Researcher: The target is a nucleotidyltransferase domain-containing protein from Thalassospira.

Target sequence: MDEEFDLELSSEEIENFDWSNVDWDIPLRGIPSEIQTDSIRAWAESEINIKAVYIYGSRLFQTHREQSDLDIAVMLDVAHEYAYPDFLLSRKAWSAQLNKLTKHKVHLQLAHPAASPEVWSYLLRGAGLAYQK

Starting antibody Fv, with heavy (H:) and light (L:) chains each numbered sequentially: VH: EVQLQQSGPELVKPGASVKMSCKASGYTSTDYLIHWNKQSHGKSLEWIGYILFSTGATGYNHKFKGKATLTVDKSSSTAYMDVRTLTSEDSAVYYCGRTYDNALYYWGQGTTLTVSS VL: DVLMTQTPLSLPVSLGDQASISCRSSQTLLHSNGNNYLEWYLQKPGQSPKLLIYKASNRASGVPDRFSGSGSGTDFTLKISRVEAEDLGVYYCFQFPHFPGTFGGGTKLEIK

Predicted starting complex, target first:
């Protein structure tokens, strides 16, 4: 089973993070049909800095309850040090847009191996690819 | 109301290190940035870097890489900055600031660092 | 790094005058989300900076309506419709979405 990334990295650890050893091959699986992927894709295409959108968590694996959040992680096409601050600029608006489009309460996160390593570890256990640039 | 209380003034010798603190009080969300800024006497502000309070993720101005290290202690709601290998050029007032709606609404009172032989 | 150029460096006024301060950035501050991420701060002597304007034109909480921000892209302006004594100090513009964050050099608003 996977070795966890450190949950919190210092500034020097992120800056000196060895990007060449990151496992970018997220295991992919099909997205349940009740999740509105066409509308997610259209939304992501309208956003200039979104590189990919992943569905993960209980609704992907169909272990969810009716009231469960829809877990979505976005990967940004920006420099690594910009990723989390840039995500925060749009997170609130994007969550509101995705709530309307998917008809779920969206739990929106950043897909980034250094800045959000816990999310990354979940993606490495399996994710649905809703959009790739 | 969010308040940021910074640690007191420091008088240190060249070559030493100093660790200063920035304690937040009041209810806050976990998805905010703490920014650190330096202001040398009579000069403009220089941005040092940010730390995301919820995860400890950081980003640094290239000018301060290896000079400053940012950390957080979530249990005490405190951010820290360690400035190492001090020289007289590190003498300044250092400010922490907390974002709200992506802007620095909350500023600490500043920590004065004097590096003198 | 994004260069932030403020003009004038010093702005002498009489109380009650209108004041106008310019900030120009070397790169657009218009984000893909449609917002211009330009902030204005006032620093009085011996005090920490105080946020006045964020996203180019939004007044921060508690800032009087005599302050207004405008501009888009690379050219931004802070206006004070009627200067009061409490407005004196140094004004800084700041951008952050471009890494690293950068401040302008400051504009000192002072009495003639």
């Amino acid at each position: 089973m996977d070795e966890e990334f450190d949950l919190e990295l210092s500034s020097e650890e992120i800056e000196n993070f060895d990007w060449s050893n990151v496992d970018w091959d997220i295991p992919l699986r099909g997205i349940p049909s009740e999740i509105q992927t066409d509308s997610i894709r259209a939304w992501a295409e309208s956003e200039i800095n979104i590189k990919a959108v992943y569905i993960y968590g209980s609704r992907l694996f169909q272990t969810h309850r009716e009231q469960s959040d829809l877990d979505i992680a976005v990967m940004l096409d920006v420099a690594h040090e910009y990723a989390y601050p840039d995500f925060l600029l749009s997170r609130k608006a994007w969550s509101a847009q995705l709530n309307k489009l998917t008809k779920h309460k969206v739990h929106l996160q950043l897909a980034h191996p250094a800045a959000s390593p816990e999310v990354w570890s979940y993606l490495l256990r399996g994710a649905g690819l809703a959009y790739q640039k | 109301e969010v308040q940021l209380q910074q640690s007191g003034p420091e008088l240190v010798k060249p070559g030493a290190s100093v660790k200063m603190s920035c304690k937040a009080s009041g209810y806050t969300s976990t998805d905010y940035l703490i920014h650190w800024n330096k202001q040398s006497h009579g000069k403009s502000l220089e941005w040092i870097g940010y730390i995301l309070f919820s995860t400890g993720a950081t980003g640094y101005n290239h000018k301060f890489k290896g000079k400053a290290t940012l950390t957080v202690d979530k249990s005490s709601s405190t951010a820290y900055m360690d400035v190492r290998t001090l020289t007289s050029e590190d003498s300044a007032v250092y400010y922490c600031g907390r974002t709200y709606d992506n802007a620095l609404y909350y500023w600490g009172q500043g920590t004065t660092l004097t590096v003198s032989s | 790094d994004v260069l932030m150029t403020q003009t004038p460096l010093s702005l002498p006024v009489s109380l009650g005058d209108q004041a106008s301060i310019s900030c120009r950035s070397s790169q657009t501050l218009l984000h893909s989300n449609g917002n211009n991420y330009l902030e204005w701060y006032l620093q009085k002597p011996g005090q920490s900076p105080k946020l006045l304007i964020y996203k180019a034109s939004n007044r921060a909480s508690g800032v009087p309506d005599r302050f207004s921000g405008s501009g888009s892209g690379t050219d931004f302006t802070l206006k004070i419709s009627r200067v009061e004594a409490e407005d004196l100090g140094v004004y800084y513009c700041f951008q952050f979405p471009h890494f690293p964050g950068t401040f302008g050099g400051g504009t000192k608003l002072e009495i003639k």

Modeller: Every structure and effect on binding here comes from computation, not experiment.

Researcher: Is binding worse or better with H:L52I, in CDR-H2?

Modeller: Better, by prediction. Leucine rests against target Y84; isoleucine also reaches A115, so its branching may suit this nonpolar patch. H:L33 gains contact with Y84, though L:N33 loses its hydrogen bond to target S90. H:L52I enters the template, the best design so far.

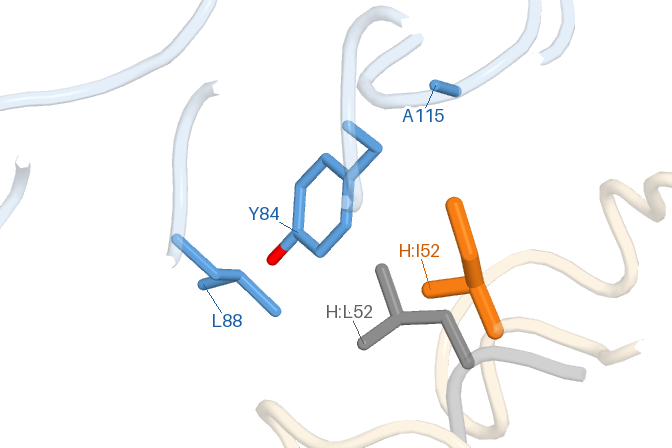
H:L52I beside target Y84, L88 and A115, with the old side chain gray, the new one orange and the target blue. Here and below, any dashes link polar atoms that lie close in one sampled model; some don't hold up in repeat predictions, and the text doesn't count them.

Researcher: Is H:N102D in CDR-H3, together with L:P97L in CDR-L3, likely to hurt the interaction?

Modeller: Yes, it likely hurts greatly. In the template, H:N102 hydrogen-bonds to the backbone of target L88 and touches L89, while the L:P97 backbone bonds to target Y82. The variant cannot be placed reliably, so its contacts are unknown and neither substitution can be singled out.

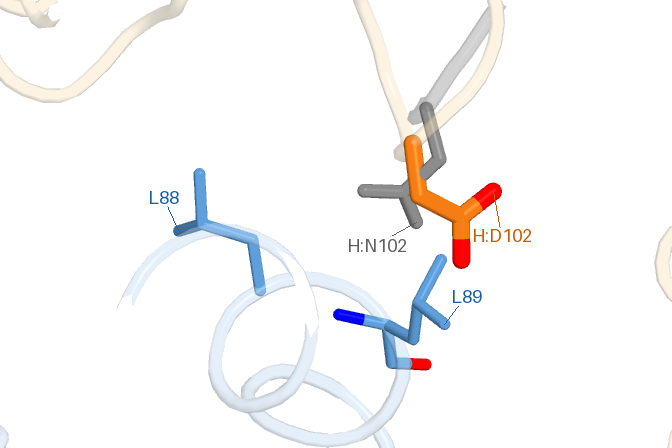
H:N102D with target L88 and L89.

Researcher: Summarise the binding consequence of L:P97V alone.

Modeller: Greatly enhanced predicted binding. Valine keeps the backbone hydrogen bond to target Y82, neighbouring L:F96 now leans on Y82, and L:N33 regains S90. Removing proline's constraint may let the loop settle better. The template takes L:P97V.

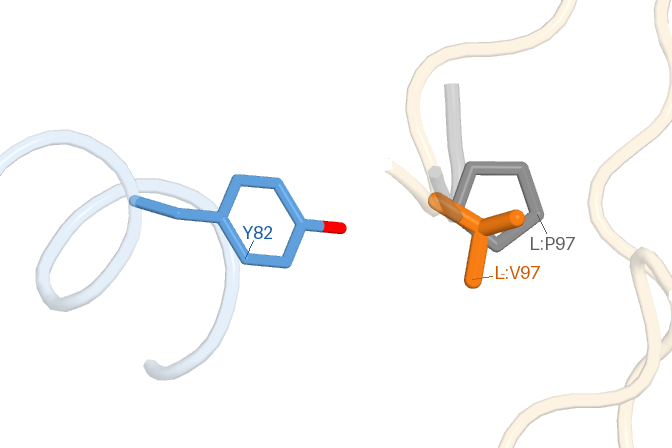
L:P97V with target Y82.

Researcher: Does pairing H:A57Y in CDR-H2 with L:Y37W in CDR-L1 make binding worse or better?

Modeller: Better, in the model. Alanine only grazes target A114 and A115; tyrosine lies against both, reaches H80 and H112, and hydrogen-bonds to the H80 backbone. L:W37 touches target L89, as tyrosine did. The pose shifts, bringing H:T55 against A115 and H:K65 into a salt bridge with target E81. This step cannot divide the credit, and both substitutions carry forward.

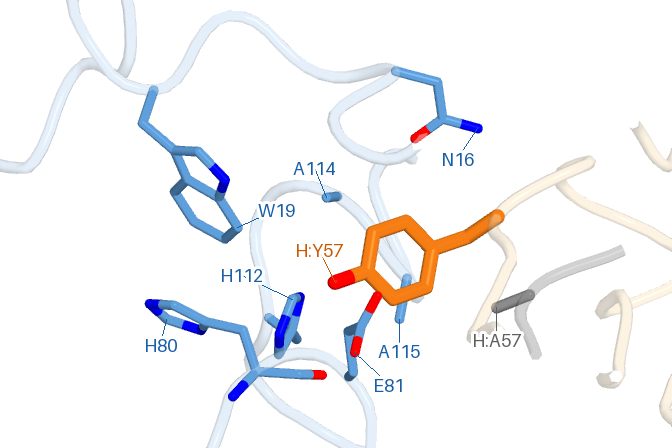
H:A57Y among target H80, H112, A114 and A115.

Researcher: Would H:D31R in CDR-H1, with L:F96L in CDR-L3, weaken the interaction?

Modeller: Yes, it is predicted to weaken sharply. H:D31 hydrogen-bonds to target Y84 and forms a salt bridge with R91; arginine loses both and puts positive charge beside R91. L:F96 nestles against target Y82 and P85, its backbone bonding to Y82, whereas leucine merely brushes P85 and L89. Repulsion, lost packing or both could be responsible.

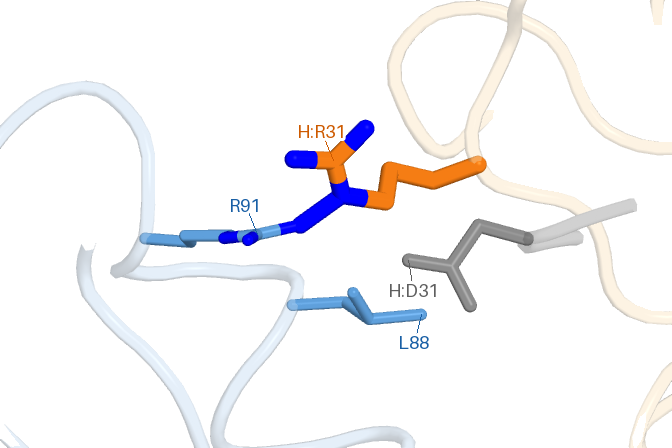
H:D31R near target L88 and R91, with the old binder laid onto the new pose.

Researcher: Summarise the effect of combining H:N102D and L:F96L.

Modeller: Greatly reduced predicted binding. Aspartate lacks asparagine's side-chain hydrogen donor, loses the bond to the target L88 backbone and hardly meets L88. Leucine again gives up the ring's close contacts with Y82 and P85. Both are suspect, but neither is isolated.

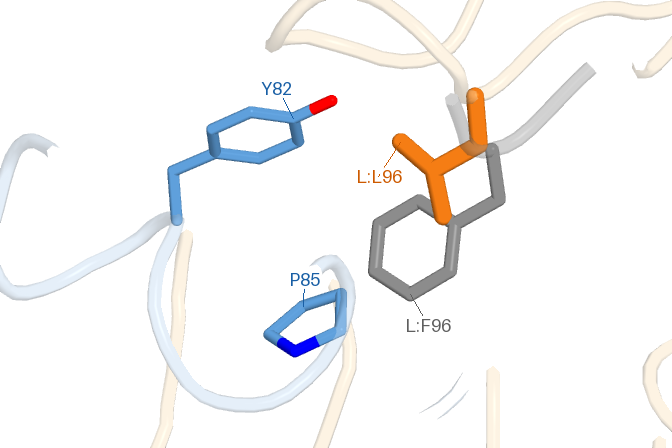
L:F96L with target Y82 and P85.

Researcher: Is binding worse or better with H:Y50M in CDR-H2 plus L:S32D in CDR-L1?

Modeller: Far worse, as computed. H:Y50 hydrogen-bonds to the backbone of target E81 and covers P85, while L:S32 touches target I48. Methionine has no hydroxyl, and aspartate could bring charge near a hydrophobic residue, but without a trustworthy pose these remain guesses.

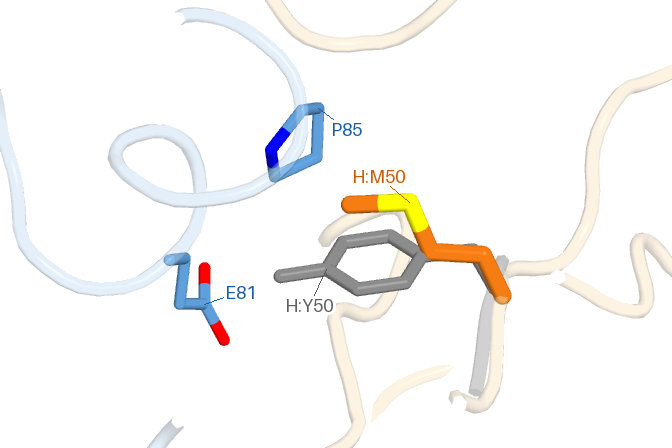
H:Y50M near target E81 and P85, with the variant laid onto the earlier design's pose.

Researcher: Is H:L33F, in CDR-H1, likely to hurt?

Modeller: Yes, the predicted loss is large. Phenylalanine meets the same target residues as leucine: Y84, P85 and L88. However, H:T55 loses its contact and hydrogen bond with target A115. The bigger ring may prop that part of the interface open.

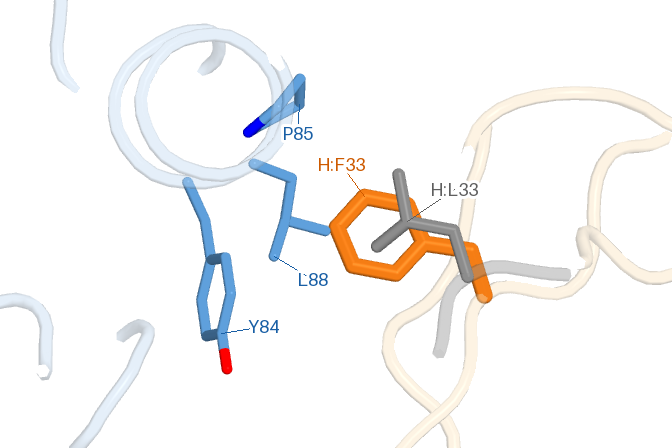
H:L33F with target Y84, P85 and L88.

Researcher: Summarise what H:D31N does to binding.

Modeller: Predicted binding is essentially unaltered. Asparagine keeps the hydrogen bond to target Y84 but drops the salt bridge with R91, suggesting that the charge pair adds little. The template keeps aspartate.

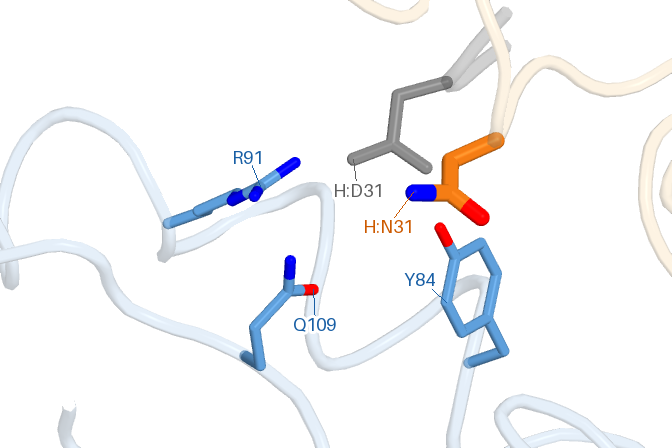
H:D31N with target Y84, R91 and Q109.

Researcher: Is binding worse or better with H:Y57L?

Modeller: Far worse, by prediction. Leucine still touches target A114 and A115 but loses H80, including the hydrogen bond, and H112. H:T55 also loses A115. A hydrophobic side chain apparently needs more reach here.

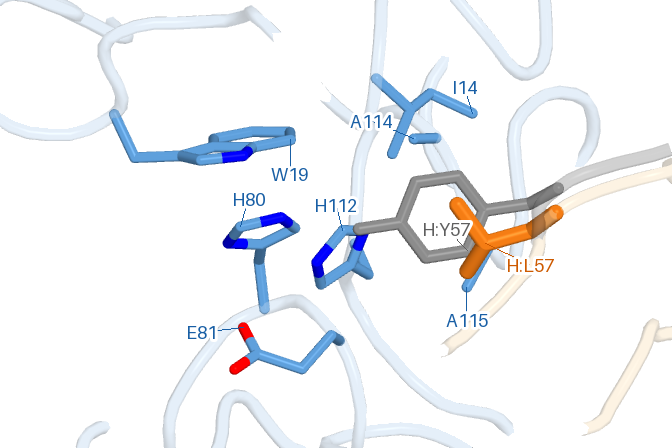
H:Y57L among target H80, H112, A114 and A115.

Researcher: Would L:F96Y harm the interaction?

Modeller: Yes, it likely does. Tyrosine retains the backbone bond to target Y82 and contact with P85, but no longer sits snugly against Y82. The H:D31 salt bridge and H:T55 packing also go, despite a new backbone bond from H:Y60 to target E81. The added hydroxyl may disturb the fit.

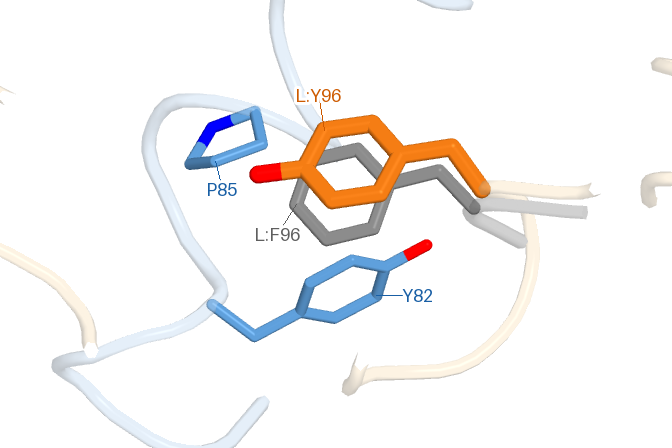
L:F96Y with target Y82 and P85.

Researcher: Summarise the consequence of H:N102F.

Modeller: Reduced predicted binding. The ring keeps target L88 and L89 and adds P85, but cannot make asparagine's hydrogen bond to the L88 backbone. H:L33 loses P85 and H:Y57 loses target H112, so bulk may also matter.

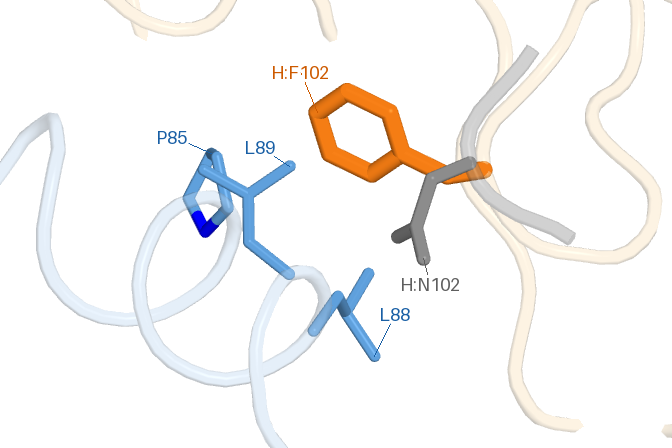
H:N102F with target P85, L88 and L89.

Researcher: Is binding worse or better with H:N102L?

Modeller: Worse, in the model. Leucine is close to asparagine in size and still touches target L88 and L89, yet lacks the hydrogen bond. That shared loss with phenylalanine suggests this position needs a polar partner for the backbone, despite its greasy neighbours.

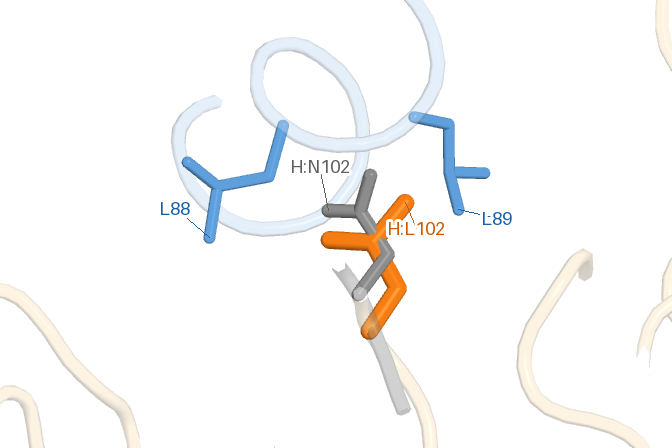
H:N102L with target L88 and L89.

Researcher: Is H:Y57F likely to hurt binding?

Modeller: No, it probably stays about the same. Phenylalanine loses the hydrogen bond to target H80 but still lies against H80, H112, A114 and A115, and adds E81. Set beside leucine's result, this points to the ring mattering more than the hydroxyl. Tyrosine stays.

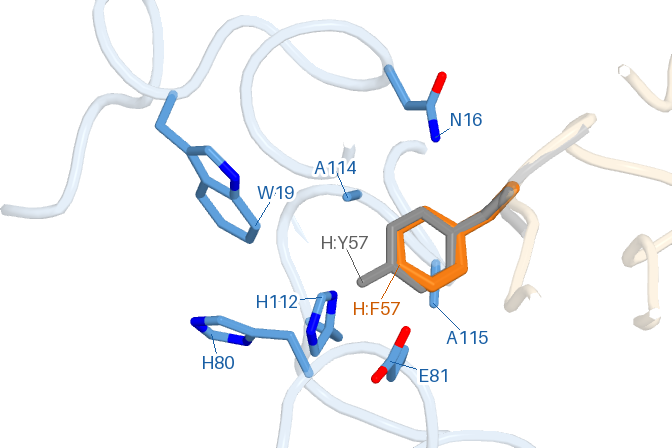
H:Y57F among target H80, E81, H112, A114 and A115.

Researcher: Summarise the effect of H:Y50F with H:I52S.

Modeller: Greatly reduced predicted binding. Phenylalanine keeps target P85 but loses the bond to the E81 backbone. The smaller serine keeps Y84 but loses A115, and H:T55 comes away from target A115 and P117. Either substitution could drive the decline.

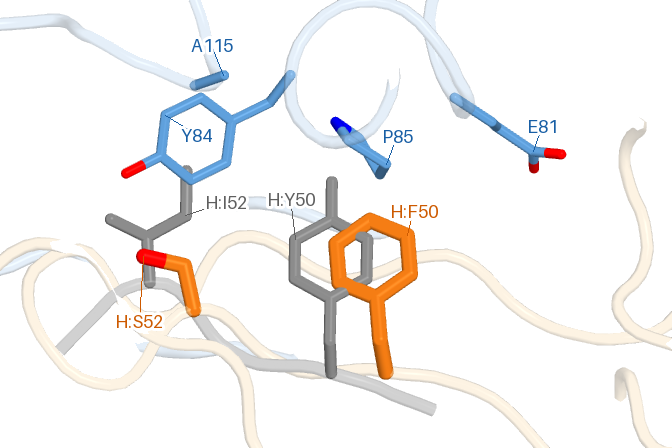
H:Y50F and H:I52S with target E81, Y84, P85 and A115.

Researcher: Is binding worse or better with L:W37M?

Modeller: Neither; it is predicted to be about unchanged. Methionine only skims target L89, and L:N33 loses S90, but L:H31 picks up L89 and H:Y50 moves against E81, perhaps compensating. A ring seems optional here. The template keeps tryptophan.

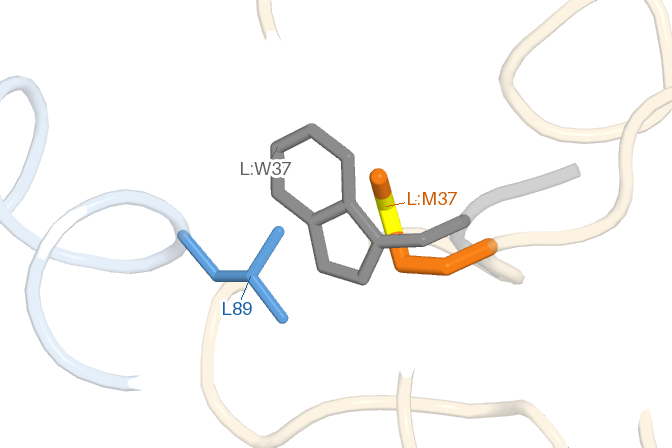
L:W37M with target L89.

Researcher: Which design is best overall?

Modeller: The one carrying H:L52I, H:A57Y, L:Y37W and L:P97V. Its interface is confidently modelled, and it is predicted to bind far better than the start.

Final sequence: VH: EVQLQQSGPELVKPGASVKMSCKASGYTSTDYLIHWNKQSHGKSLEWIGYIIFSTGYTGYNHKFKGKATLTVDKSSSTAYMDVRTLTSEDSAVYYCGRTYDNALYYWGQGTTLTVSS VL: DVLMTQTPLSLPVSLGDQASISCRSSQTLLHSNGNNWLEWYLQKPGQSPKLLIYKASNRASGVPDRFSGSGSGTDFTLKISRVEAEDLGVYYCFQFVHFPGTFGGGTKLEIK

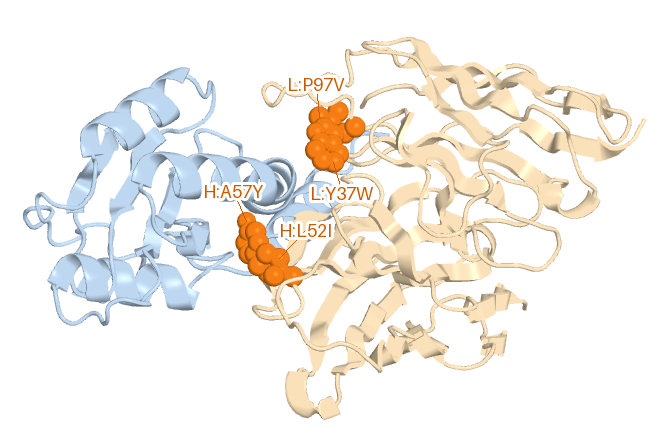
The final complex, with the target pale blue, the binder pale orange and side chains that differ from the start as orange spheres.

Researcher: What does this target want from a binder?

Modeller: The predictions favor closely fitted side chains along the target's largely helical stretch from H80 to R91, extending to H112, A114 and A115. They prefer an aromatic ring at H:57, isoleucine over leucine at H:52, leucine at H:33, phenylalanine at L:96 and valine over proline at L:97. Asparagine at H:102 supplies a hydrogen bond to the target backbone. So does tyrosine at H:50, although it was only changed in pairs. H:31 accepts aspartate or asparagine, and L:37 tryptophan or methionine.

They disfavor phenylalanine at H:33, leucine at H:57, a hydroxyl on the L:96 ring and hydrophobic replacements at H:102. Arginine facing target R91, aspartate at H:102 and leucine at L:96 also look risky, though that evidence comes only from paired substitutions.